The surface that this nanobody covered on ferrous iron transport protein A, from the Terrabacteria group, was a largely hydrophobic patch of strands and loops, bordered by helices and a few charged side chains. All structures and binding effects described here were computed rather than measured, and may be mistaken.

Target sequence: MTPGAEGASCVPPRPLSGLPAGRRGVIARIPLEDPAMAAELAALRLLPGEPVEVIEVMPLGGPVLVQTAGGVYALGRRLAGRIEVRGDP

Starting nanobody: DVQLVESGGGLVQPGGSLRLSCAASGDISSSTIMGWYRQAPGKQRELVATIITPDLKDYADSVKGRFTISRDNAKNTVYLQMNSLRPEDTAVYYCNAAVEYNPDLYFTYWGQGTLVTVSS

Predicted starting complex, target first:
């Protein structure tokens, strides 16, 4: 936590599930408490520092479709809510 | 694997009606999220309607009251009844299915699309 860090991101990271379609960002944090999940996320290029774009937010509790360097993936809302993204205005 | 085939597109005058069909083959369940999207020339693809069950549907604001999505699980087919068509409804309409692999990951599938043209 670095309140007052000059020129650094003043916008806190927010959940991938909270971004609208078309929004781009850089992944800030992923859930590391499950090593198998962390390995799966790495294979999808859903890692801190990697770019991500929300392609579609499917309604009715459906998945969030995201573009990564590894391809296009459909993430459930629970997982998308645990991936934090620093937005690209 | 899932394949989606749309049909029912065509040319219609403003105020007319069309019914689109999306026949699904493969591992589709009653809990699969099905939907219709459209893309007009030069525009981004947009949601039109989505359905899980007869009681769980959603529509884009621009089509509410004019379009009705429905689903026949016995036939693995999703329908879009389009009434009171307007020129701005002109687009390629794509069927979509989102099939849960596990609670965190889905497979998504898209059809090839069917063209709807609303013109006098």
């Amino acid at each position: 936590m670095t309140p007052g860090a000059e020129g650094a991101s003043c916008v806190p990271p927010r959940p991938l599930s909270g971004l609208p379609a078309g929004r781009r960002g850089v992944i800030a944090r992923i859930p590391l408490e499950d090593p198998a999940m962390a390995a799966e996320l790495a294979a999808l290029r859903l890692l801190p520092g990697e770019p991500v774009e929300v392609i579609e937010v499917m309604p009715l509790g459906g998945p969030v479709l995201v573009q990564t360097a590894g391809g296009v993936y459909a993430l459930g809302r629970r997982l998308a809510g645990r991936i934090e993204v620093r937005g690209d205005p | 694997d899932v394949q989606l085939v749309e049909s029912g597109g065509g040319l219609v005058q403003p105020g007319g009606s069309l019914r689109l069909s999306c026949a699904a083959s493969g591992d589709i369940s009653s809990s699969t999220i099905m939907g219709w999207y459209r893309q007009a020339p030069g525009k981004q693809r947009e949601l039109v309607a989505t359905i899980i069950t007869p009681d769980l549907k959603d529509y884009a604001d621009s089509v509410k009251g004019r379009f009705t999505i429905s689903r026949d699980n016995a036939k693995n087919t999703v329908y879009l009844q389009m009434n009171s068509l307007r020129p701005e409804d002109t687009a390629v309409y794509y069927c979509n299915a989102a099939v849960e692999y596990n609670p965190d990951l889905y497979f998504t599938y898209w059809g090839q699309g069917t063209l709807v043209t609303v013109s006098s």

Numbering is sequential along each chain, not an antibody scheme, and residues belong to the binder unless marked as the target's. At the start, T50, I52 and D58 in CDR2 gathered around target L60, while framework residues Y37 and L47 met target E56 and P59, respectively. In CDR3, D104 and Y106 made backbone hydrogen bonds to target G76 and A74, and D104 formed a salt bridge with target R78.

The first mutant, P103L/T108S, was predicted to bind far more weakly than the start. In CDR3, P103 had grazed target G76 and T108 had rested on target M58, but the mutant could not be placed reliably. Losing the proline's rigidity or the threonine's methyl group may have unsettled the loop.

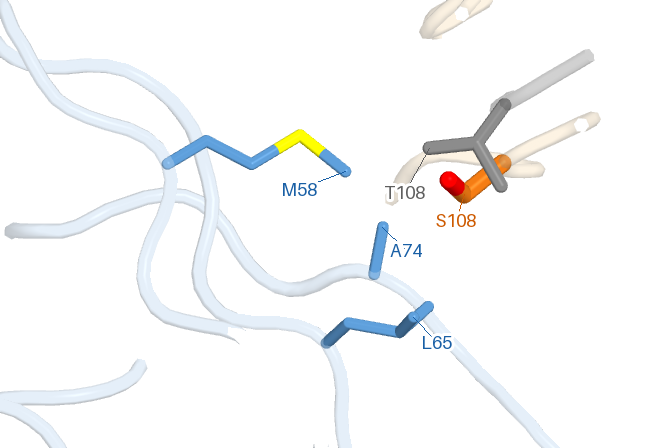
T108S near target M58, L65 and A74, with the old side chain in gray, the new one in orange and target residues in blue. In every panel, a dashed line is a polar contact in that particular model; the text counts only contacts that most of the models share.

A98H/N102S/F107R, also in CDR3, outperformed the start in silico and became the current lead. Where alanine had reached only target P63, H98 also reached target L65. S102 gained a hydrogen bond to target E40, whereas position 107 had no lasting contact before or after. Elsewhere, I33 met target P63 and Y37 hydrogen-bonded to target E56. Both fuller packing and the new polar contacts plausibly contributed.

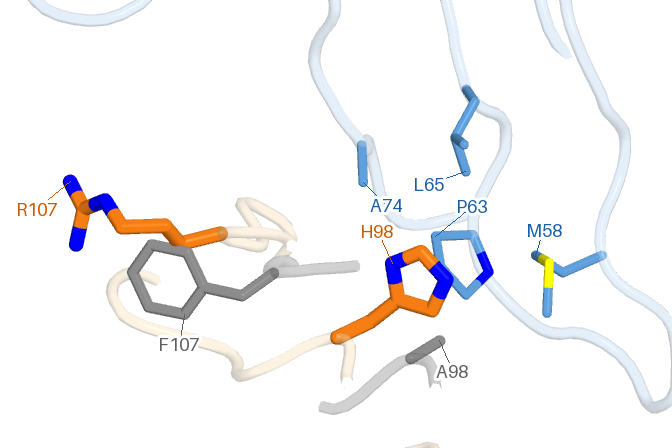
A98H and F107R with target M58, P63, L65 and A74.

Y106A/T108V was strongly disfavored by the calculation relative to the current lead. Y106 had lain against target P63, A74, L75 and G76, while T108 only brushed target A74. No dependable binding geometry emerged for the mutant. Removal of the aromatic ring seemed the likelier cause, although the replacements were not separated.

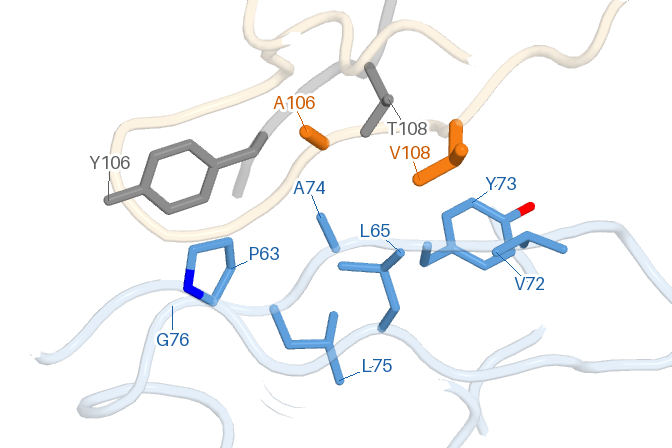
Y106A and T108V with target P63, L65 and V72 through G76.

S31I/D104E/L105I was expected to hurt binding. Position 31 in CDR1 stayed out of the interface, and E104 added a hydrogen bond to the backbone of target R78. I105 kept target L79 but exchanged target M37 and E40 for target L44, while H98 lost its packing on target P63 and L65. Isoleucine, which branches nearer the backbone, may have fitted the helices less well.

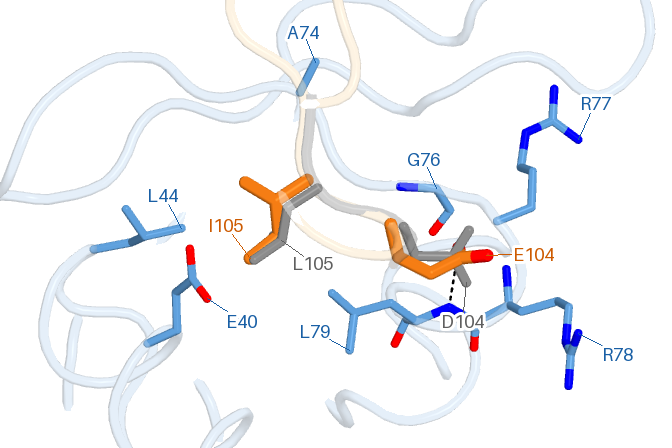
D104E and L105I with target E40, L44, G76, R78 and L79.

D58Y/D104E was predicted to bind more tightly and became the current lead. Y58 in CDR2 kept the aspartate's contacts with target P59 and L60, offering a ring to that nonpolar loop. The longer E104 hydrogen-bonded to the backbone of both target R78 and L79, where D104 had reached only the latter. Because D104E also appeared in the previous mutant, the accompanying replacements evidently made the difference between the two outcomes.

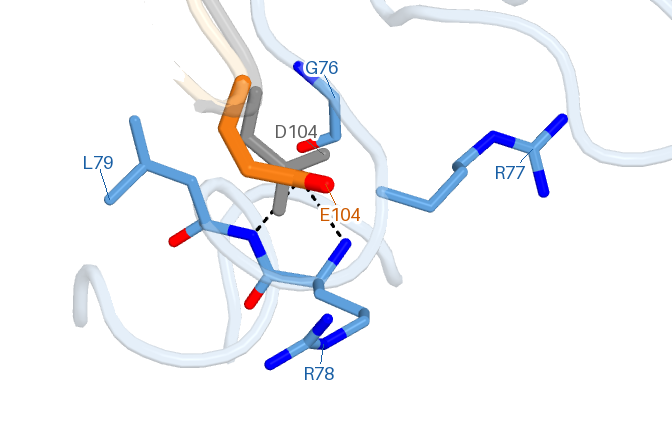
D104E with target G76, R77, R78 and L79.

I52L/Y106V underperformed the current lead in silico by a wide margin. I52 had sat against target L60 and G62, and Y106 against target P63, A74 and L75. The mutant's placement was uncertain. Valine probably could not span the surface that tyrosine covered, though I52L may have shared the cost.

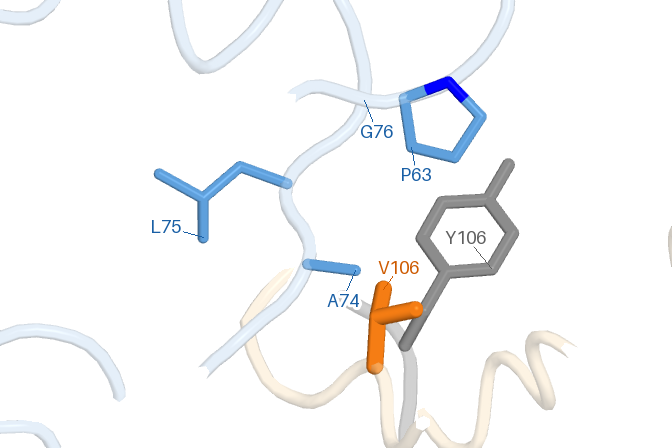
Y106V, laid onto the earlier design's pose, with target P63, A74, L75 and G76.

S102E/L105M was disfavored by the calculation. The serine's hydrogen bond to target E40 gave way to a close approach between two negative charges, a likely source of repulsion. M105 retained target E40 and L79 but traded target M37 for target L41, a change whose own effect remained unclear.

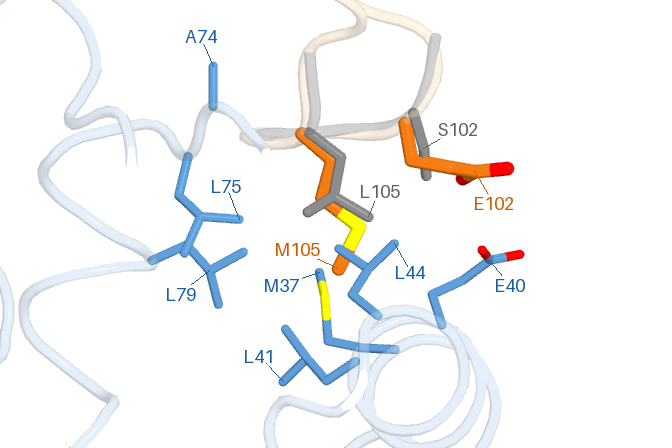
L105M and S102E with target M37, E40, L41 and L79.

The CDR2 mutant I52L/L56F was predicted to bind much more weakly. L52 held on to target L60 but lost target G62, and F56 only skimmed target L60, against which leucine had packed. The hydrogen bond from S102 to target E40 also disappeared. Both replacements were hydrophobic, suggesting that shape mattered beside this target loop.

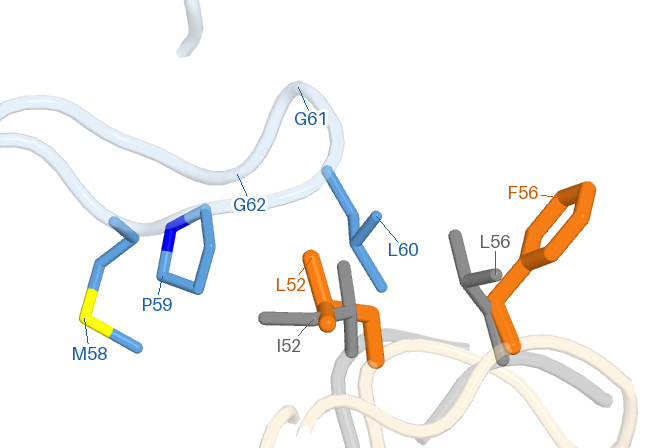
I52L and L56F with target M58 through G62.

K57L/Y58R, also in CDR2, was favored by the calculation and was carried forward as the current lead. Position 57 stayed peripheral, its light contact moving from target L60 to target M58 and P59. R58 left target L60 and lay against target E56 and P59, where its positive charge may have complemented the glutamate, although no salt bridge appeared. The binder also shifted: I33 gained target L65, Y37 moved from target E56 to target V72, and L47 left target P59 and gained target I55. The improvement may have come from this broader seating on the strands as much as from either side chain.

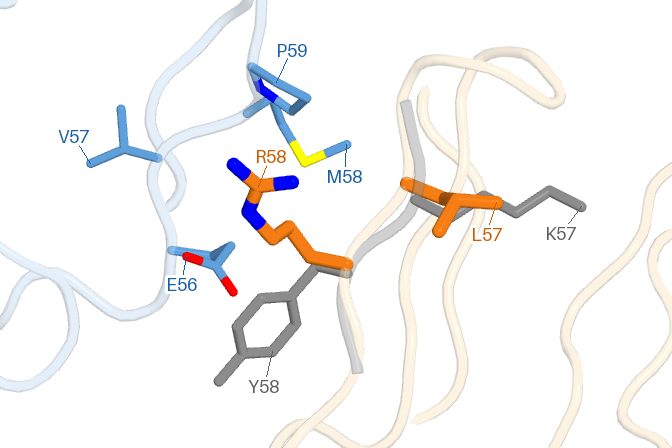
Y58R and K57L with target E56 through P59, the old binder laid onto the new pose.

T50H/I52F/Y106M was expected to hurt considerably. H50 kept target L65 but exchanged target M58 for target E56, while F52 retained the isoleucine's partners, target M58 and P63. M106 lost target L75, and L47 and L56 lost packing as well. Bulkier CDR2 residues may have displaced their neighbors while methionine covered less surface than the tyrosine ring.

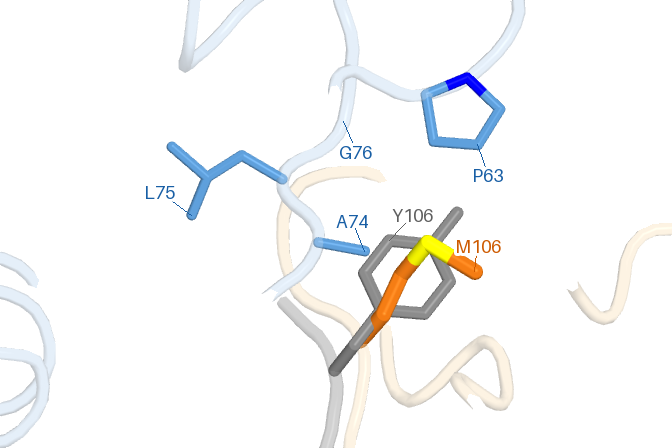
Y106M with target P63, A74, L75 and G76.

For Y59Q/H98N, the prediction was much weaker binding. Q59 gave up the tyrosine's marginal contact with target E56. H98 had by then been lying along target V72, Y73 and A74, whereas N98 met only target M58. The binder moved, and I33, Y37 and L47 lost their recently gained strand contacts, suggesting that the histidine ring had supported that seating.

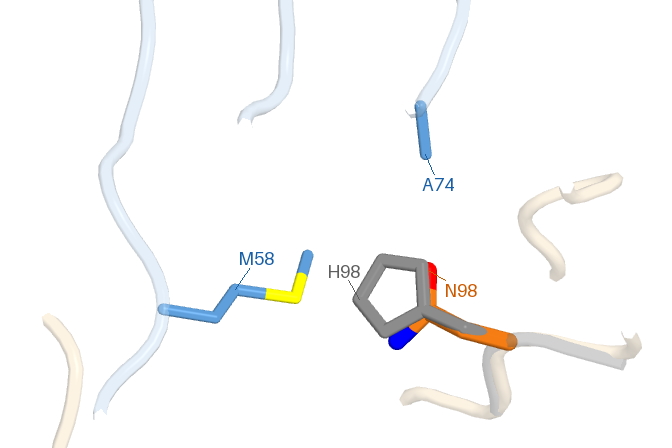
H98N with target M58 and A74, the old binder laid onto the new pose.

D55R/L105V greatly underperformed in silico. D55 had been at the fringe of target P59 and L60, and R55 made no persistent contact. L105 had nestled among target M37, E40 and L79, none of which V105 held, and a hydrogen bond from Y101 to target E40 vanished too. Valine was probably too short to reach the helices.

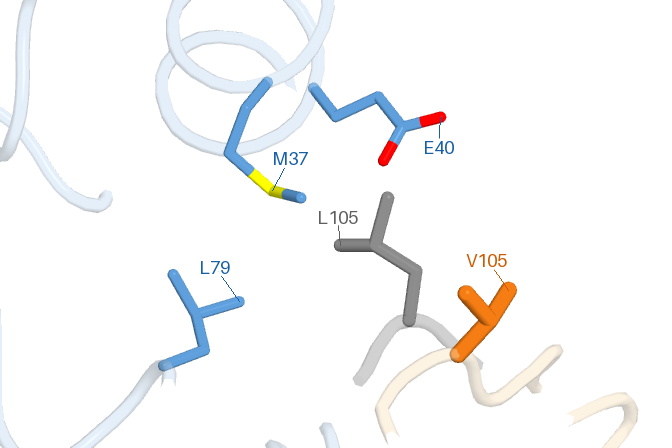
L105V with target M37, E40 and L79.

I51A/R58G/Y101S was heavily disfavored by the calculation. A51 lost a faint contact with target M58, G58 surrendered the arginine's packing on target E56 and P59, and S101 did not keep the hydrogen bond to target E40. The binder shifted, with Y37 and L47 returning to their earlier partners. This was consistent with R58 sustaining the newer seating, though three side chains had shrunk at once.

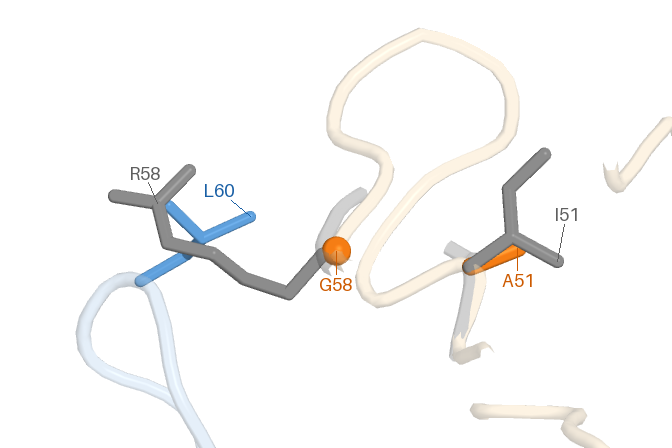
R58G and I51A with target L60, the old binder laid onto the new pose.

T50R/I52L was predicted to bind more weakly. R50 formed a salt bridge with target E56 but lost target L65. L52 only grazed target M58, where isoleucine had packed against both target M58 and P63, and L56 came away from target L60. The new charge pair apparently did not repay the lost hydrophobic packing.

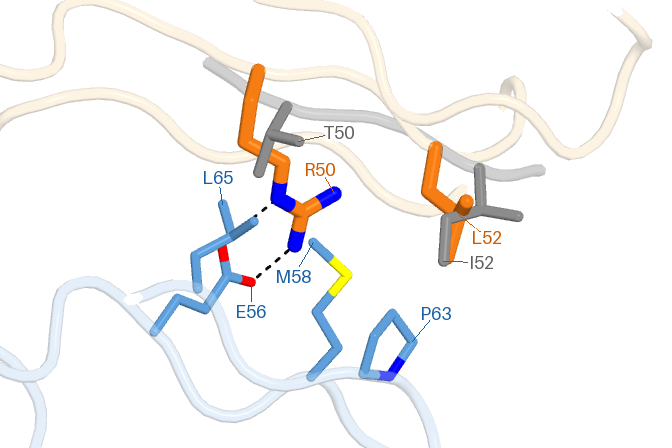
T50R and I52L with target E56, M58, P63 and L65.

D55F/Y106I was expected to hurt binding severely. D55 had made only glancing contacts, whereas Y106 had covered target P63, A74 and L75. No trustworthy complex was obtained, as with the mutants carrying alanine or valine at 106, which again pointed to the missing ring.

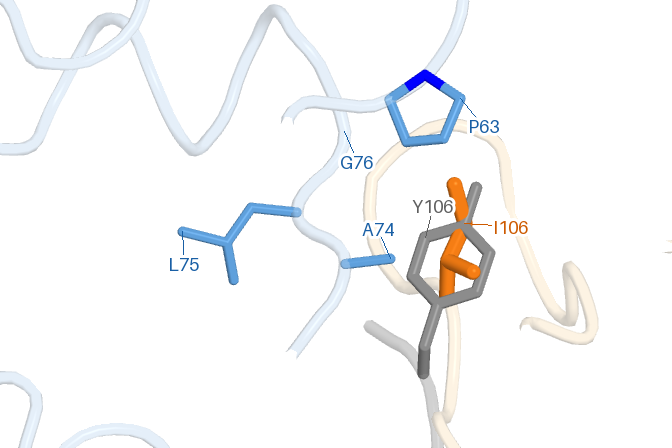
Y106I with target P63, A74, L75 and G76.

L56W/L57I underperformed the current lead in silico. W56 kept the leucine's partners, target P59 and L60, while I57 lost its predecessor's light contacts. L47 parted from target E56 and T50 from target M58, so the larger ring may have disturbed nearby packing without finding new partners.

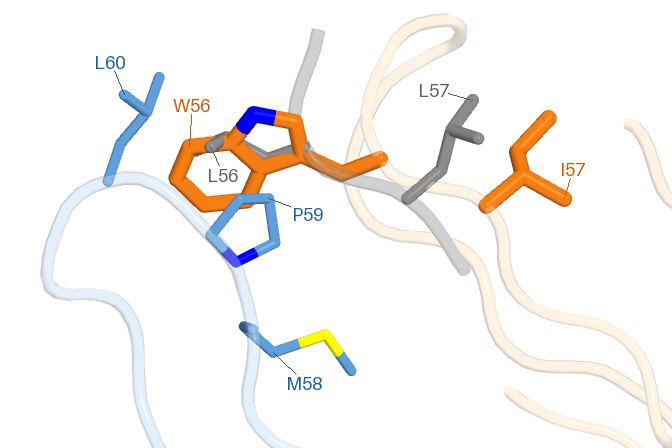
L56W and L57I with target M58, P59 and L60.

The best design overall was the lead produced by K57L/Y58R. It carried K57L/D58R/A98H/N102S/D104E/F107R relative to the start and was predicted to bind far more tightly, with a confidently modelled interface.

Final nanobody: DVQLVESGGGLVQPGGSLRLSCAASGDISSSTIMGWYRQAPGKQRELVATIITPDLLRYADSVKGRFTISRDNAKNTVYLQMNSLRPEDTAVYYCNAHVEYSPELYRTYWGQGTLVTVSS

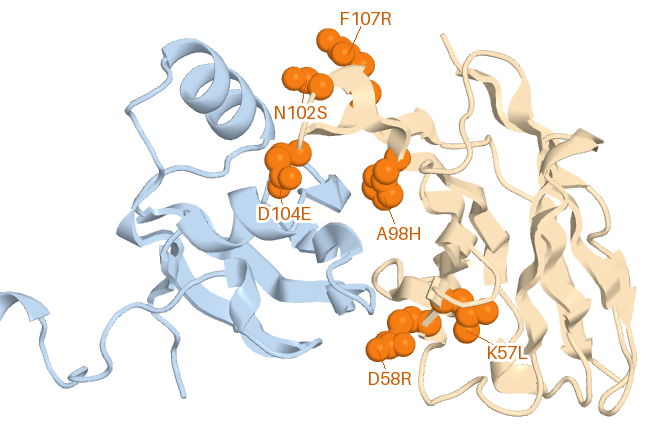
The whole final complex, with the target in pale blue, the binder in pale orange and side chains that differ from the start as orange spheres.

Against this target, the predictions favored a CDR3 with glutamate at 104 to hydrogen-bond to the backbone of target R77 through L79, leucine at 105 to reach target M37 and L79, and tyrosine at 106 to cover target P63, A74 and L75. They also favored histidine at 98 along the target strand and a neutral hydrogen-bond donor for target E40, supplied first by S102 and later by Y101. In CDR2, the preferred set was compact T50 and I52 around target M58, leucine at 56 against target P59 and L60, and arginine at 58 beside target E56, with I33, Y37, L47 and W110 adding strand contacts from outside that loop. Since every mutant combined replacements, these preferences remained inferences. The calculations argued against removing the ring at 106, shortening 105, placing an acid beside target E40, exchanging I52 for leucine, or crowding positions 50, 52 and 56 with larger side chains.